# Designing an antibody Fv against toxin HicA

The target is toxin HicA from the Microgenomates group.

Target sequence: MSKLPFLKSREVLSLLFACGFEKVCTTGSHIRLRKGKHLVTVAFHSKGSIPVGTLKSIIRQSGLTQEEFFKRKP

Starting Fv, numbered sequentially along each chain: VH: QVQLVQSGAEVKKPGASVKVSCKASGYTLTEYDLHWVRQAPGQGLEWMGWIYARFGVTNYAQKVQGRVTMTADTSTSTAYMDLRSLRSDDTAVYYCARQDESGYFDVWGQGTTVTVSS VL: DIVMTQTPLSLSVTPGQPASISCKSSQSLLLVENVYVLYWYLQKPGQPPQLLIYEASNRASGVPDRFSGSGSGTDFTLKISRVEAEDVGIYYCMQGLNGKWTFGQGTKVEIK

The two are predicted to dock like this:
Amino acid sequence: MSKLPFLKSREVLSLLFACGFEKVCTTGSHIRLRKGKHLVTVAFHSKGSIPVGTLKSIIRQSGLTQEEFFKRKP
Amino acid sequence: QVQLVQSGAEVKKPGASVKVSCKASGYTLTEYDLHWVRQAPGQGLEWMGWIYARFGVTNYAQKVQGRVTMTADTSTSTAYMDLRSLRSDDTAVYYCARQDESGYFDVWGQGTTVTVSS
Amino acid sequence: DIVMTQTPLSLSVTPGQPASISCKSSQSLLLVENVYVLYWYLQKPGQPPQLLIYEASNRASGVPDRFSGSGSGTDFTLKISRVEAEDVGIYYCMQGLNGKWTFGQGTKVEIK
């Protein structure tokens, strides 16, 4: 059973950028990113960690496995 | 106090590789992205890439993609930048820098001079 | 890659007079509403760069209020209201929007 870490919005964006996502637009505090057919929306907050359920949703929207998102490679 | 201390100057021939180290103290290396920035003599700053040591995730500048590898050893709090297939225009001072929560580079290493001469 | 273009590349300023440096990006640096991923650094001779301005307009801790940043979208400006001898060096703008970072060419500021 893999436990997701607590990440700040900026860290989530860094991981998405490293996975090849690019920002396509912004509405208020919401940033939309794309890689191919996959669209991900991140609500950006300068304070605090993203709730784990939100991070789970972001990873699902990305089309990546959790291992791919965190670049976990034994 | 937060500090980044880099390895000493290197002199290399074209075609060789160089590995510069950056030892972090006063903070936990896995909590911040670490960047590498170089500066050729008399030239401007050039970003090379970053590593997020917690997961070993990297992102490289297009210009050095394929020639650079950035790594971290969390047990020694040390990051490394390995640049291969050196050319004379790789002659520069190489800096490591920590990215703050506000996105700027708040702590810089002292710089490592790498000279590539034929 | 996002290209950062600084003008002028060199400034010679009489002490006590204002200076202004422009930085233009090849695309908007907006991250979220009113937050731009644009930074200004000063590099004094023989030193690593030091931060002056973050997110286009916020002064870093310890930076004198004679330094101000402004701009939005693709057009940004650093102003020094009264240049002092300690302000000599090379000024860089930097962006970090898409997980890749680029610097402007630098602006050398000298006292004449």

Every structure and binding outcome here comes from computation, not measurement.

## The helical face and the light-chain loops

Problem: Does the variant with heavy-chain Y52W and G103W and light-chain V32A hold the target more tightly?

Solution: Seemingly yes; its predicted grip is far tighter, making it the best design so far. Heavy-chain W52 trades a hydrogen bond to target E11 for packing against E11 and L15. Where glycine only grazed target R10, heavy-chain W103 lies against R10, L13 and F17 and hydrogen-bonds to S14. Light-chain A32 gives up target T26, S29 and I31 but keeps F44. Burying more helical surface plausibly helps, though the substitutions share the credit.

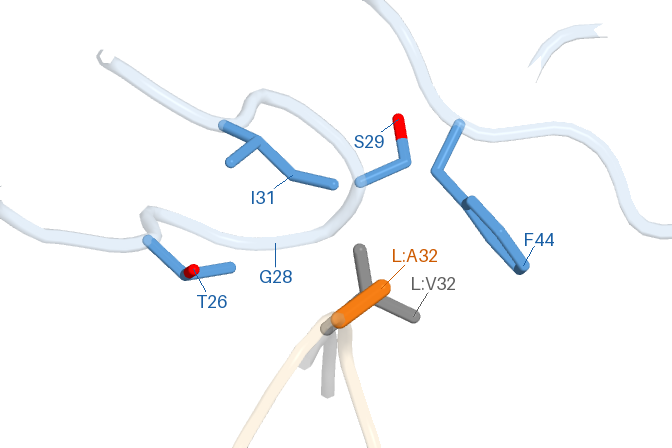
Light-chain V32A, with the old side chain gray, the new one orange, and target T26, S29, I31 and F44 blue. These views use one predicted model apiece and draw its polar contacts as dashes; a bond that most other predictions lack is treated as absent in the text.

Problem: How would binding shift if the binder took on light-chain Y39V?

Solution: It is predicted to weaken greatly. The tyrosine only brushes target R10, and valine makes no lasting contact. However, heavy-chain W103 also loses target L13, S14 and F17, suggesting that the tyrosine helps position it.

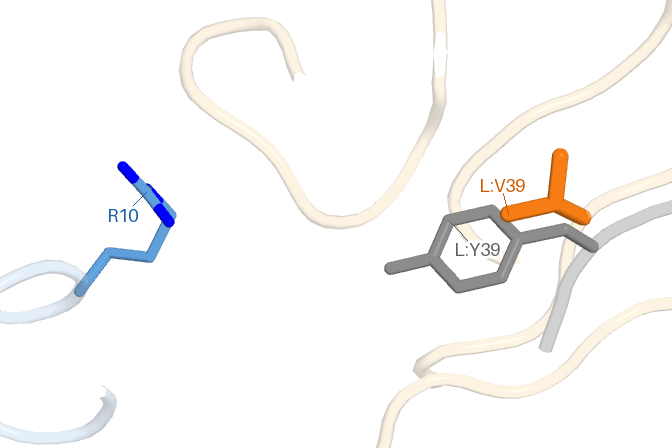
Light-chain Y39V beside target R10.

Problem: Say we engineer in heavy-chain F55Y with light-chain N98H and G99F. Gain, loss, or no real change?

Solution: A large predicted loss, with no reliable binding pose. Beforehand, heavy-chain F55 sits against target P5, L7 and F70, light-chain N98 engages target F17, E22 and K23, and light-chain G99 skims F17. A hydroxyl in a greasy patch or crowding near target F17 could be responsible.

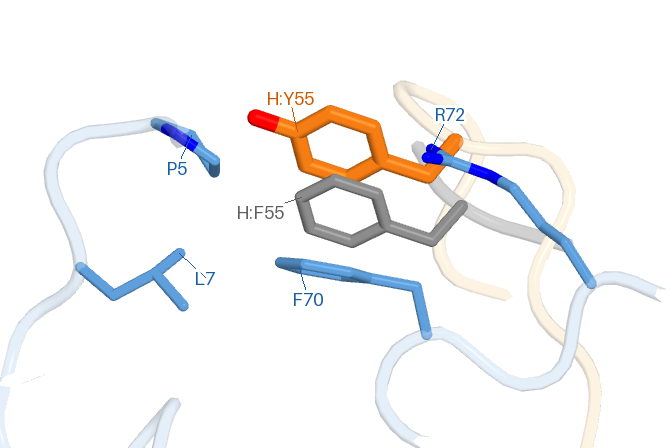
Heavy-chain F55Y among target P5, L7, F70 and R72.

Problem: Is the version with heavy-chain R54N and light-chain L31Q and A32K a better binder than the best design so far?

Solution: No, it is predicted to be far poorer, and its placement is uncertain. Heavy-chain R54 had only glancing contacts, but light-chain L31 covered target I31 and F44, and light-chain A32 also met F44. Long polar side chains may suit that hydrophobic patch badly.

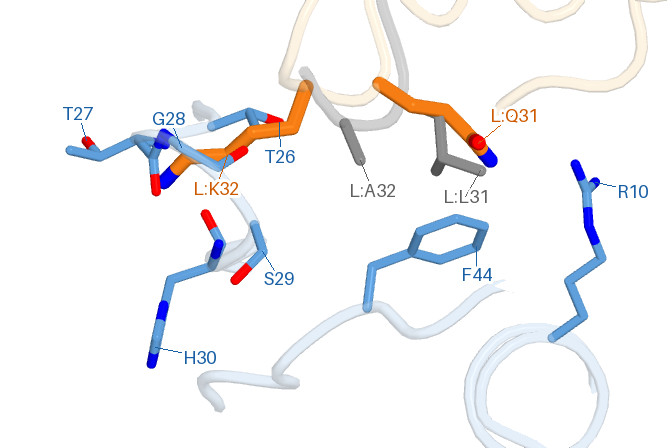
Light-chain L31Q and A32K, overlaid on the earlier pose near target T26, G28 and F44.

## Around target R10 and E11

Problem: Does the heavy-chain Y32H and S102H variant hold on more tightly?

Solution: Seemingly yes; predicted binding improves, and both substitutions carry forward. Heavy-chain position 32 has no stable target contact before or after, and position 102 keeps its backbone hydrogen bond to target R10. The contacts do not explain the gain.

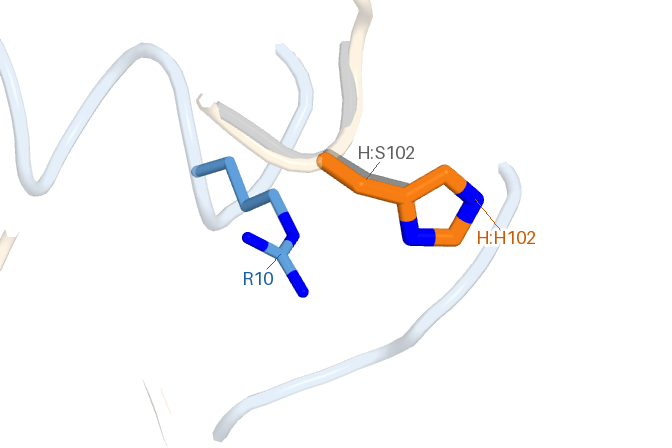
Heavy-chain S102H beside target R10.

Problem: How would binding shift with heavy-chain W103G and light-chain A32S and V35I?

Solution: It is expected to weaken sharply, and no dependable pose emerges. Glycine removes the ring that covered target R10, L13 and F17. That seems the likeliest cause, although the light-chain substitutions near target F44 and R10 may contribute.

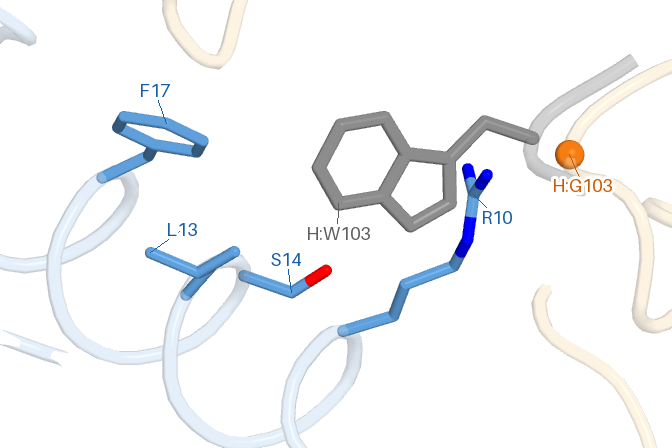
Heavy-chain W103G, overlaid on the earlier pose with target R10, L13, S14 and F17.

Problem: Say we make heavy-chain W52Y alone. Gain, loss, or no real change?

Solution: A large predicted loss. Tyrosine still touches target L15, but replaces the packing on E11 with a hydrogen bond. This variant isolates position 52, and suggests that tryptophan's broad ring is worth more here than tyrosine's polar link.

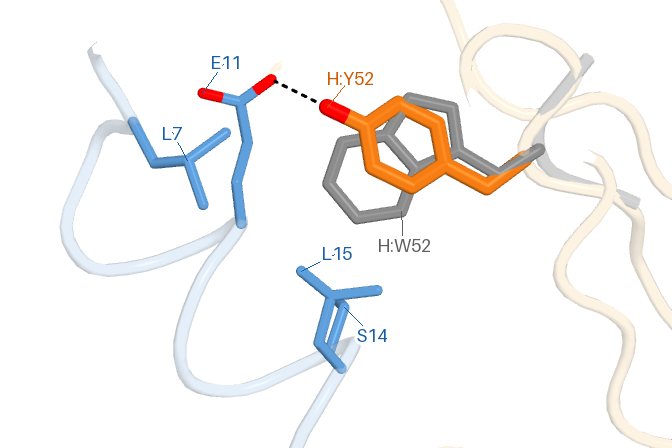
Heavy-chain W52Y with target L7, E11, S14 and L15.

## Around target F17, A18 and K71

Problem: Do heavy-chain T58Y and H102Y with light-chain N98Y make a better binder?

Solution: No, a much poorer one in the prediction. Heavy-chain positions 58 and 102 lose their backbone hydrogen bonds to target K71 and R10, and instead rest against P74 and R10. Light-chain Y98 retains the asparagine's contacts and adds packing on target K23. The extra bulk may not repay the lost backbone bonds.

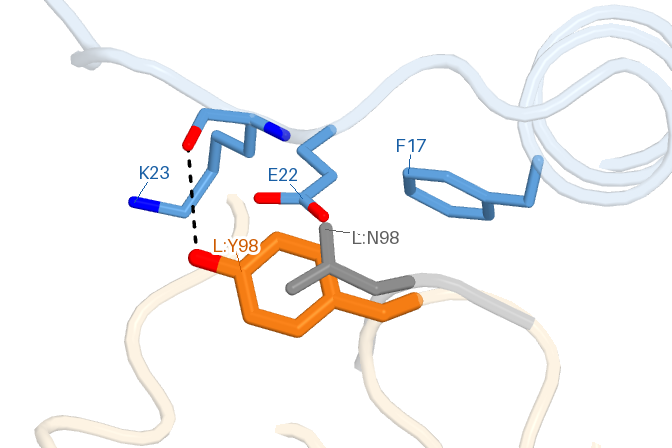
Light-chain N98Y with target F17, E22 and K23.

Problem: Does the variant with heavy-chain N59M and light-chain V35I and G99D grip more tightly?

Solution: Seemingly not; its modelled grip loosens greatly. Each new residue adds contact: methionine with target F17, isoleucine with F44, and aspartate with S14 and F17. Meanwhile, heavy-chain V57, T58 and W103 lose their respective holds on target L15, K71 and F17. The new contacts may displace more valuable ones.

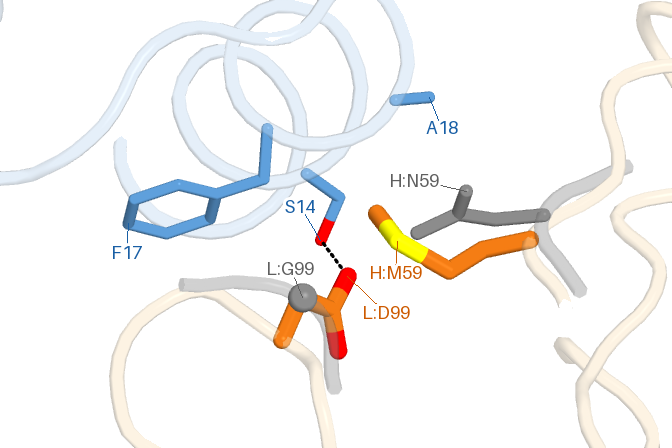
Heavy-chain N59M and light-chain G99D near target S14, F17 and A18.

Problem: How would binding respond to heavy-chain W52Y and T58E?

Solution: It is predicted to fall steeply. Heavy-chain Y52 hydrogen-bonds to target E11 in place of packing on E11 and L15, and heavy-chain E58 loses the backbone bond to target K71. Since W52Y is costly alone, the glutamate's share is unclear.

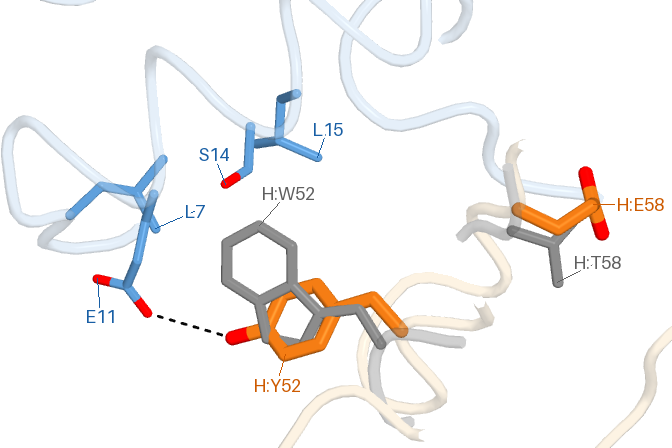
Heavy-chain W52Y and T58E with target L7, E11, S14 and L15.

## The F44 patch and the neighboring helix

Problem: Say we introduce heavy-chain N59S with light-chain L31W and V35T. Gain, loss, or no real change?

Solution: A large computed loss, without a trustworthy pose. Tryptophan may be too big for the leucine's place against target I31 and F44. The other substitutions alter residues that met target A18 and grazed R10, so the cause remains open.

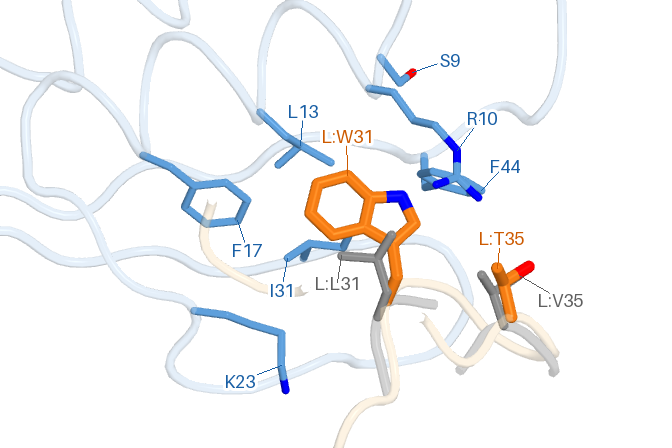
Light-chain L31W and V35T, overlaid on the earlier pose near target R10, I31 and F44.

Problem: Does the version with heavy-chain W103G and light-chain A60G beat the best design so far?

Solution: No, it is predicted to bind far more poorly and cannot be placed with confidence. Light-chain A60 has no persistent target contact, which points to the loss of tryptophan's packing on target R10, L13 and F17.

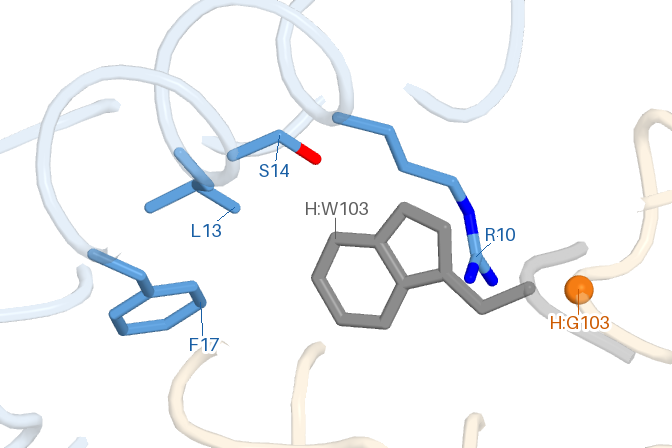
Heavy-chain W103G, superimposed on the earlier pose beside target R10, L13, S14 and F17.

Problem: Does the heavy-chain W52R and W103S variant hold the target more firmly?

Solution: Seemingly not; its predicted hold is much looser. Arginine hydrogen-bonds to target S14 and the E11 backbone, and serine to target R10, but the tryptophans' packing on L13, L15 and F17 disappears. Polar links appear to be poor replacements for that nonpolar cover.

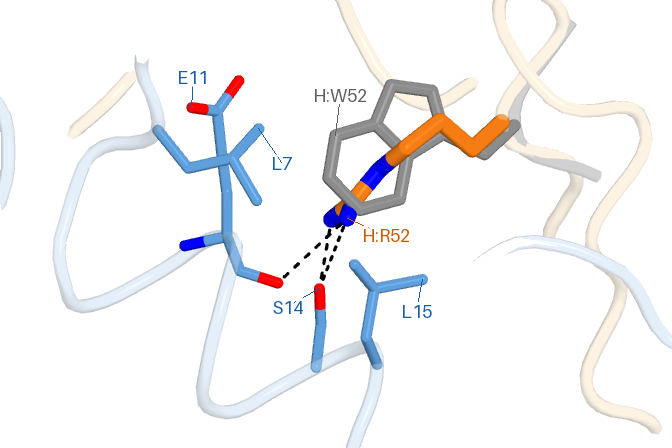
Heavy-chain W52R with target L7, E11, S14 and L15.

## Target S14 and the strand residues

Problem: How would binding shift if the binder took on heavy-chain D33H?

Solution: It is predicted to strengthen, and this becomes the best design so far. The aspartate had no steady contact at this stage, whereas histidine hydrogen-bonds to target S14. Heavy-chain V57 also reaches target F70, and heavy-chain E101 regains a backbone bond to target R10. Histidine's longer reach may supply a polar partner while leaving both tryptophans packed.

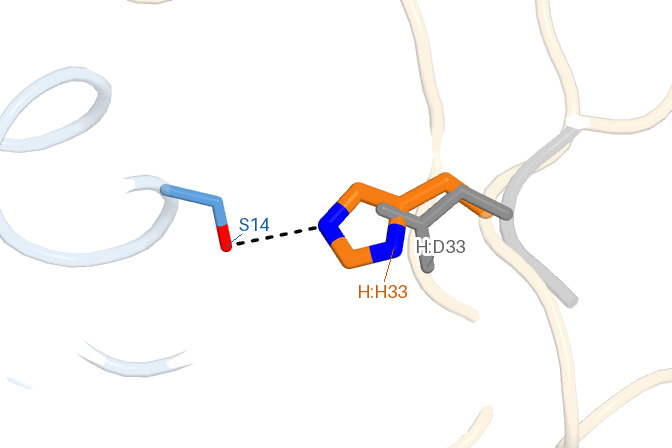
Heavy-chain D33H beside target S14.

Problem: Say we engineer in light-chain N98T. Gain, loss, or no real change?

Solution: No real change is predicted, so N98 stays. Threonine loses target E22 and the hydrogen bond to the K23 backbone, and only brushes F17. Those contacts seem dispensable, or are perhaps offset by new packing of heavy-chain H33 on target S14.

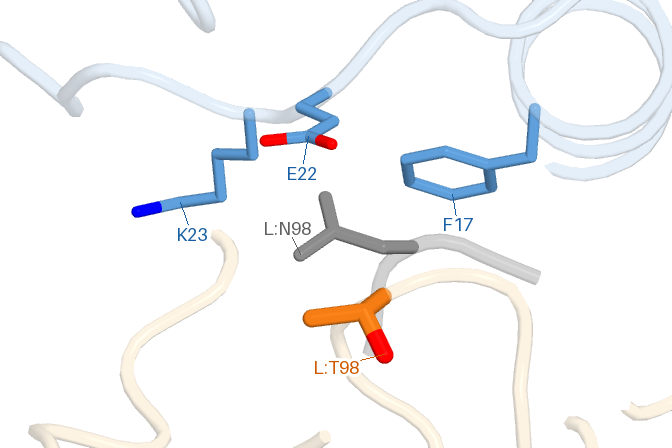
Light-chain N98T with target F17, E22 and K23.

Problem: Is the light-chain A32T version a better binder than the best design so far?

Solution: No, they are predicted to be on par, and A32 stays. Threonine keeps target F44, adds I31, and hydrogen-bonds to T26 and the G28 backbone. However, light-chain L31 loses its backbone bond to target T26, which may cancel the benefit.

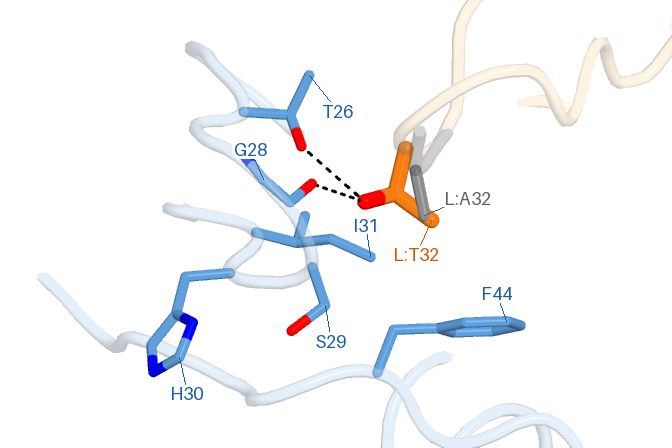
Light-chain A32T with target T26, G28, I31 and F44.

## Charged residues on the target surface

Problem: Does the variant with heavy-chain W103E and light-chain L31M and G99M hold on more tightly?

Solution: Seemingly not; its computed grip loosens. Heavy-chain E103 forms a salt bridge with target R10 but lets go of L13 and F17. Light-chain M31 preserves the leucine's contacts, and light-chain M99 settles against target S14 and F17. These interactions may explain why the drop is milder than in other variants that replace heavy-chain W103.

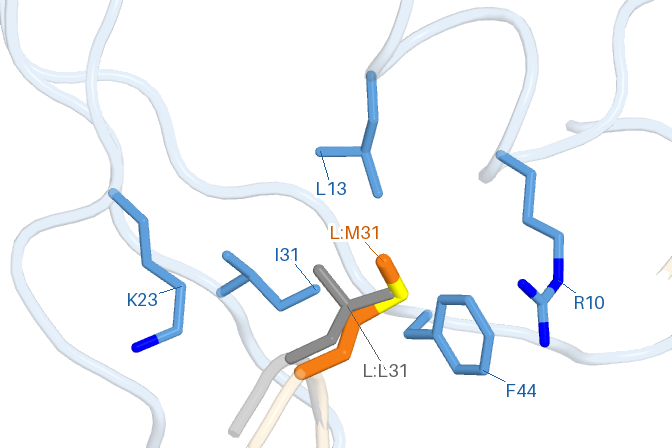
Light-chain L31M near target K23, I31 and F44.

Problem: How would binding shift with heavy-chain W52Y, V57R and W103G?

Solution: It is predicted to weaken greatly, and the pose moves. Tyrosine loses target L15, and glycine leaves L13 and F17 uncovered. Arginine hydrogen-bonds to the target E68 backbone, but gives up F70 and brings a positive charge near K71. Repulsion may compound the cost of removing both tryptophans.

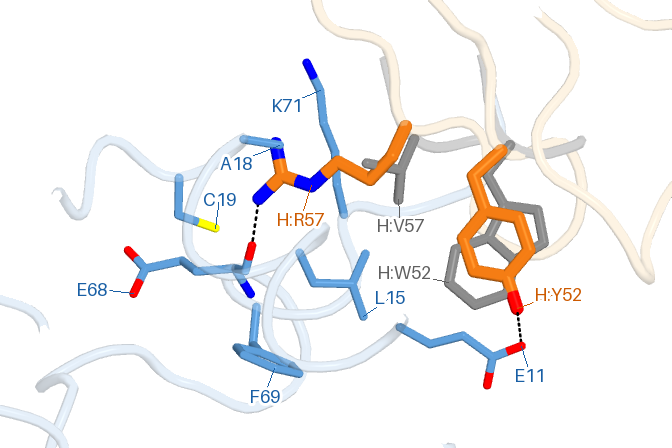
Heavy-chain V57R and W52Y with target E11, L15, E68 and K71.

## What HicA wants from a binder

The best design overall carries heavy-chain Y32H, D33H, Y52W, S102H and G103W, plus light-chain V32A. It is predicted to bind far better than the starting Fv, with a confidently modelled interface.

Final sequence: VH: QVQLVQSGAEVKKPGASVKVSCKASGYTLTEHHLHWVRQAPGQGLEWMGWIWARFGVTNYAQKVQGRVTMTADTSTSTAYMDLRSLRSDDTAVYYCARQDEHWYFDVWGQGTTVTVSS VL: DIVMTQTPLSLSVTPGQPASISCKSSQSLLLAENVYVLYWYLQKPGQPPQLLIYEASNRASGVPDRFSGSGSGTDFTLKISRVEAEDVGIYYCMQGLNGKWTFGQGTKVEIK

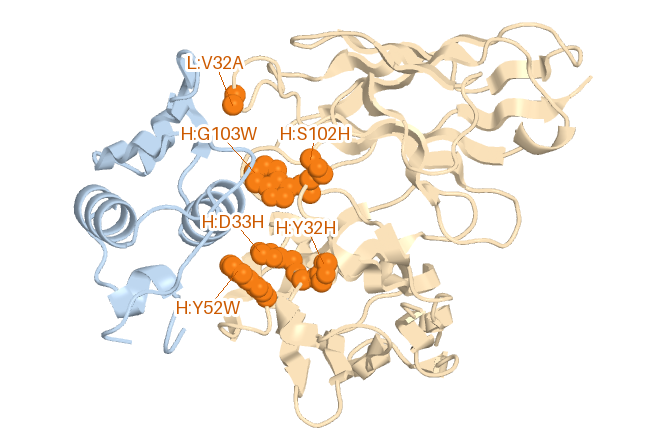
The whole final complex, with the target pale blue, the binder pale orange, and side chains that differ from the start as orange spheres.

The predictions favor broad aromatic side chains on the target helix: heavy-chain W52 over target E11 and L15, and heavy-chain W103 over target R10, L13 and F17. The evidence for W52 is direct, while that for W103 comes from combined substitutions. Hydrophobic residues flank this core, with heavy-chain F55 and V57 around target F70, and light-chain L31 against target I31 and F44.

Polar contacts fare best when they accompany that packing. Histidine is favored at heavy-chain 33, facing target S14. Heavy-chain E101 and light-chain E55 pair with target K8 and R10, respectively, and the heavy-chain T58 backbone bonds to target K71. Light-chain 32 accepts alanine or threonine, and light-chain 98 accepts asparagine or threonine.

The predictions argue against small or polar replacements for the tryptophans, and against trimming light-chain Y39 to valine despite its slight target contact. More tentatively, they disfavor long polar groups beside target F44, positive charge near target K71, and added bulk that wins new contacts at the expense of backbone hydrogen bonds.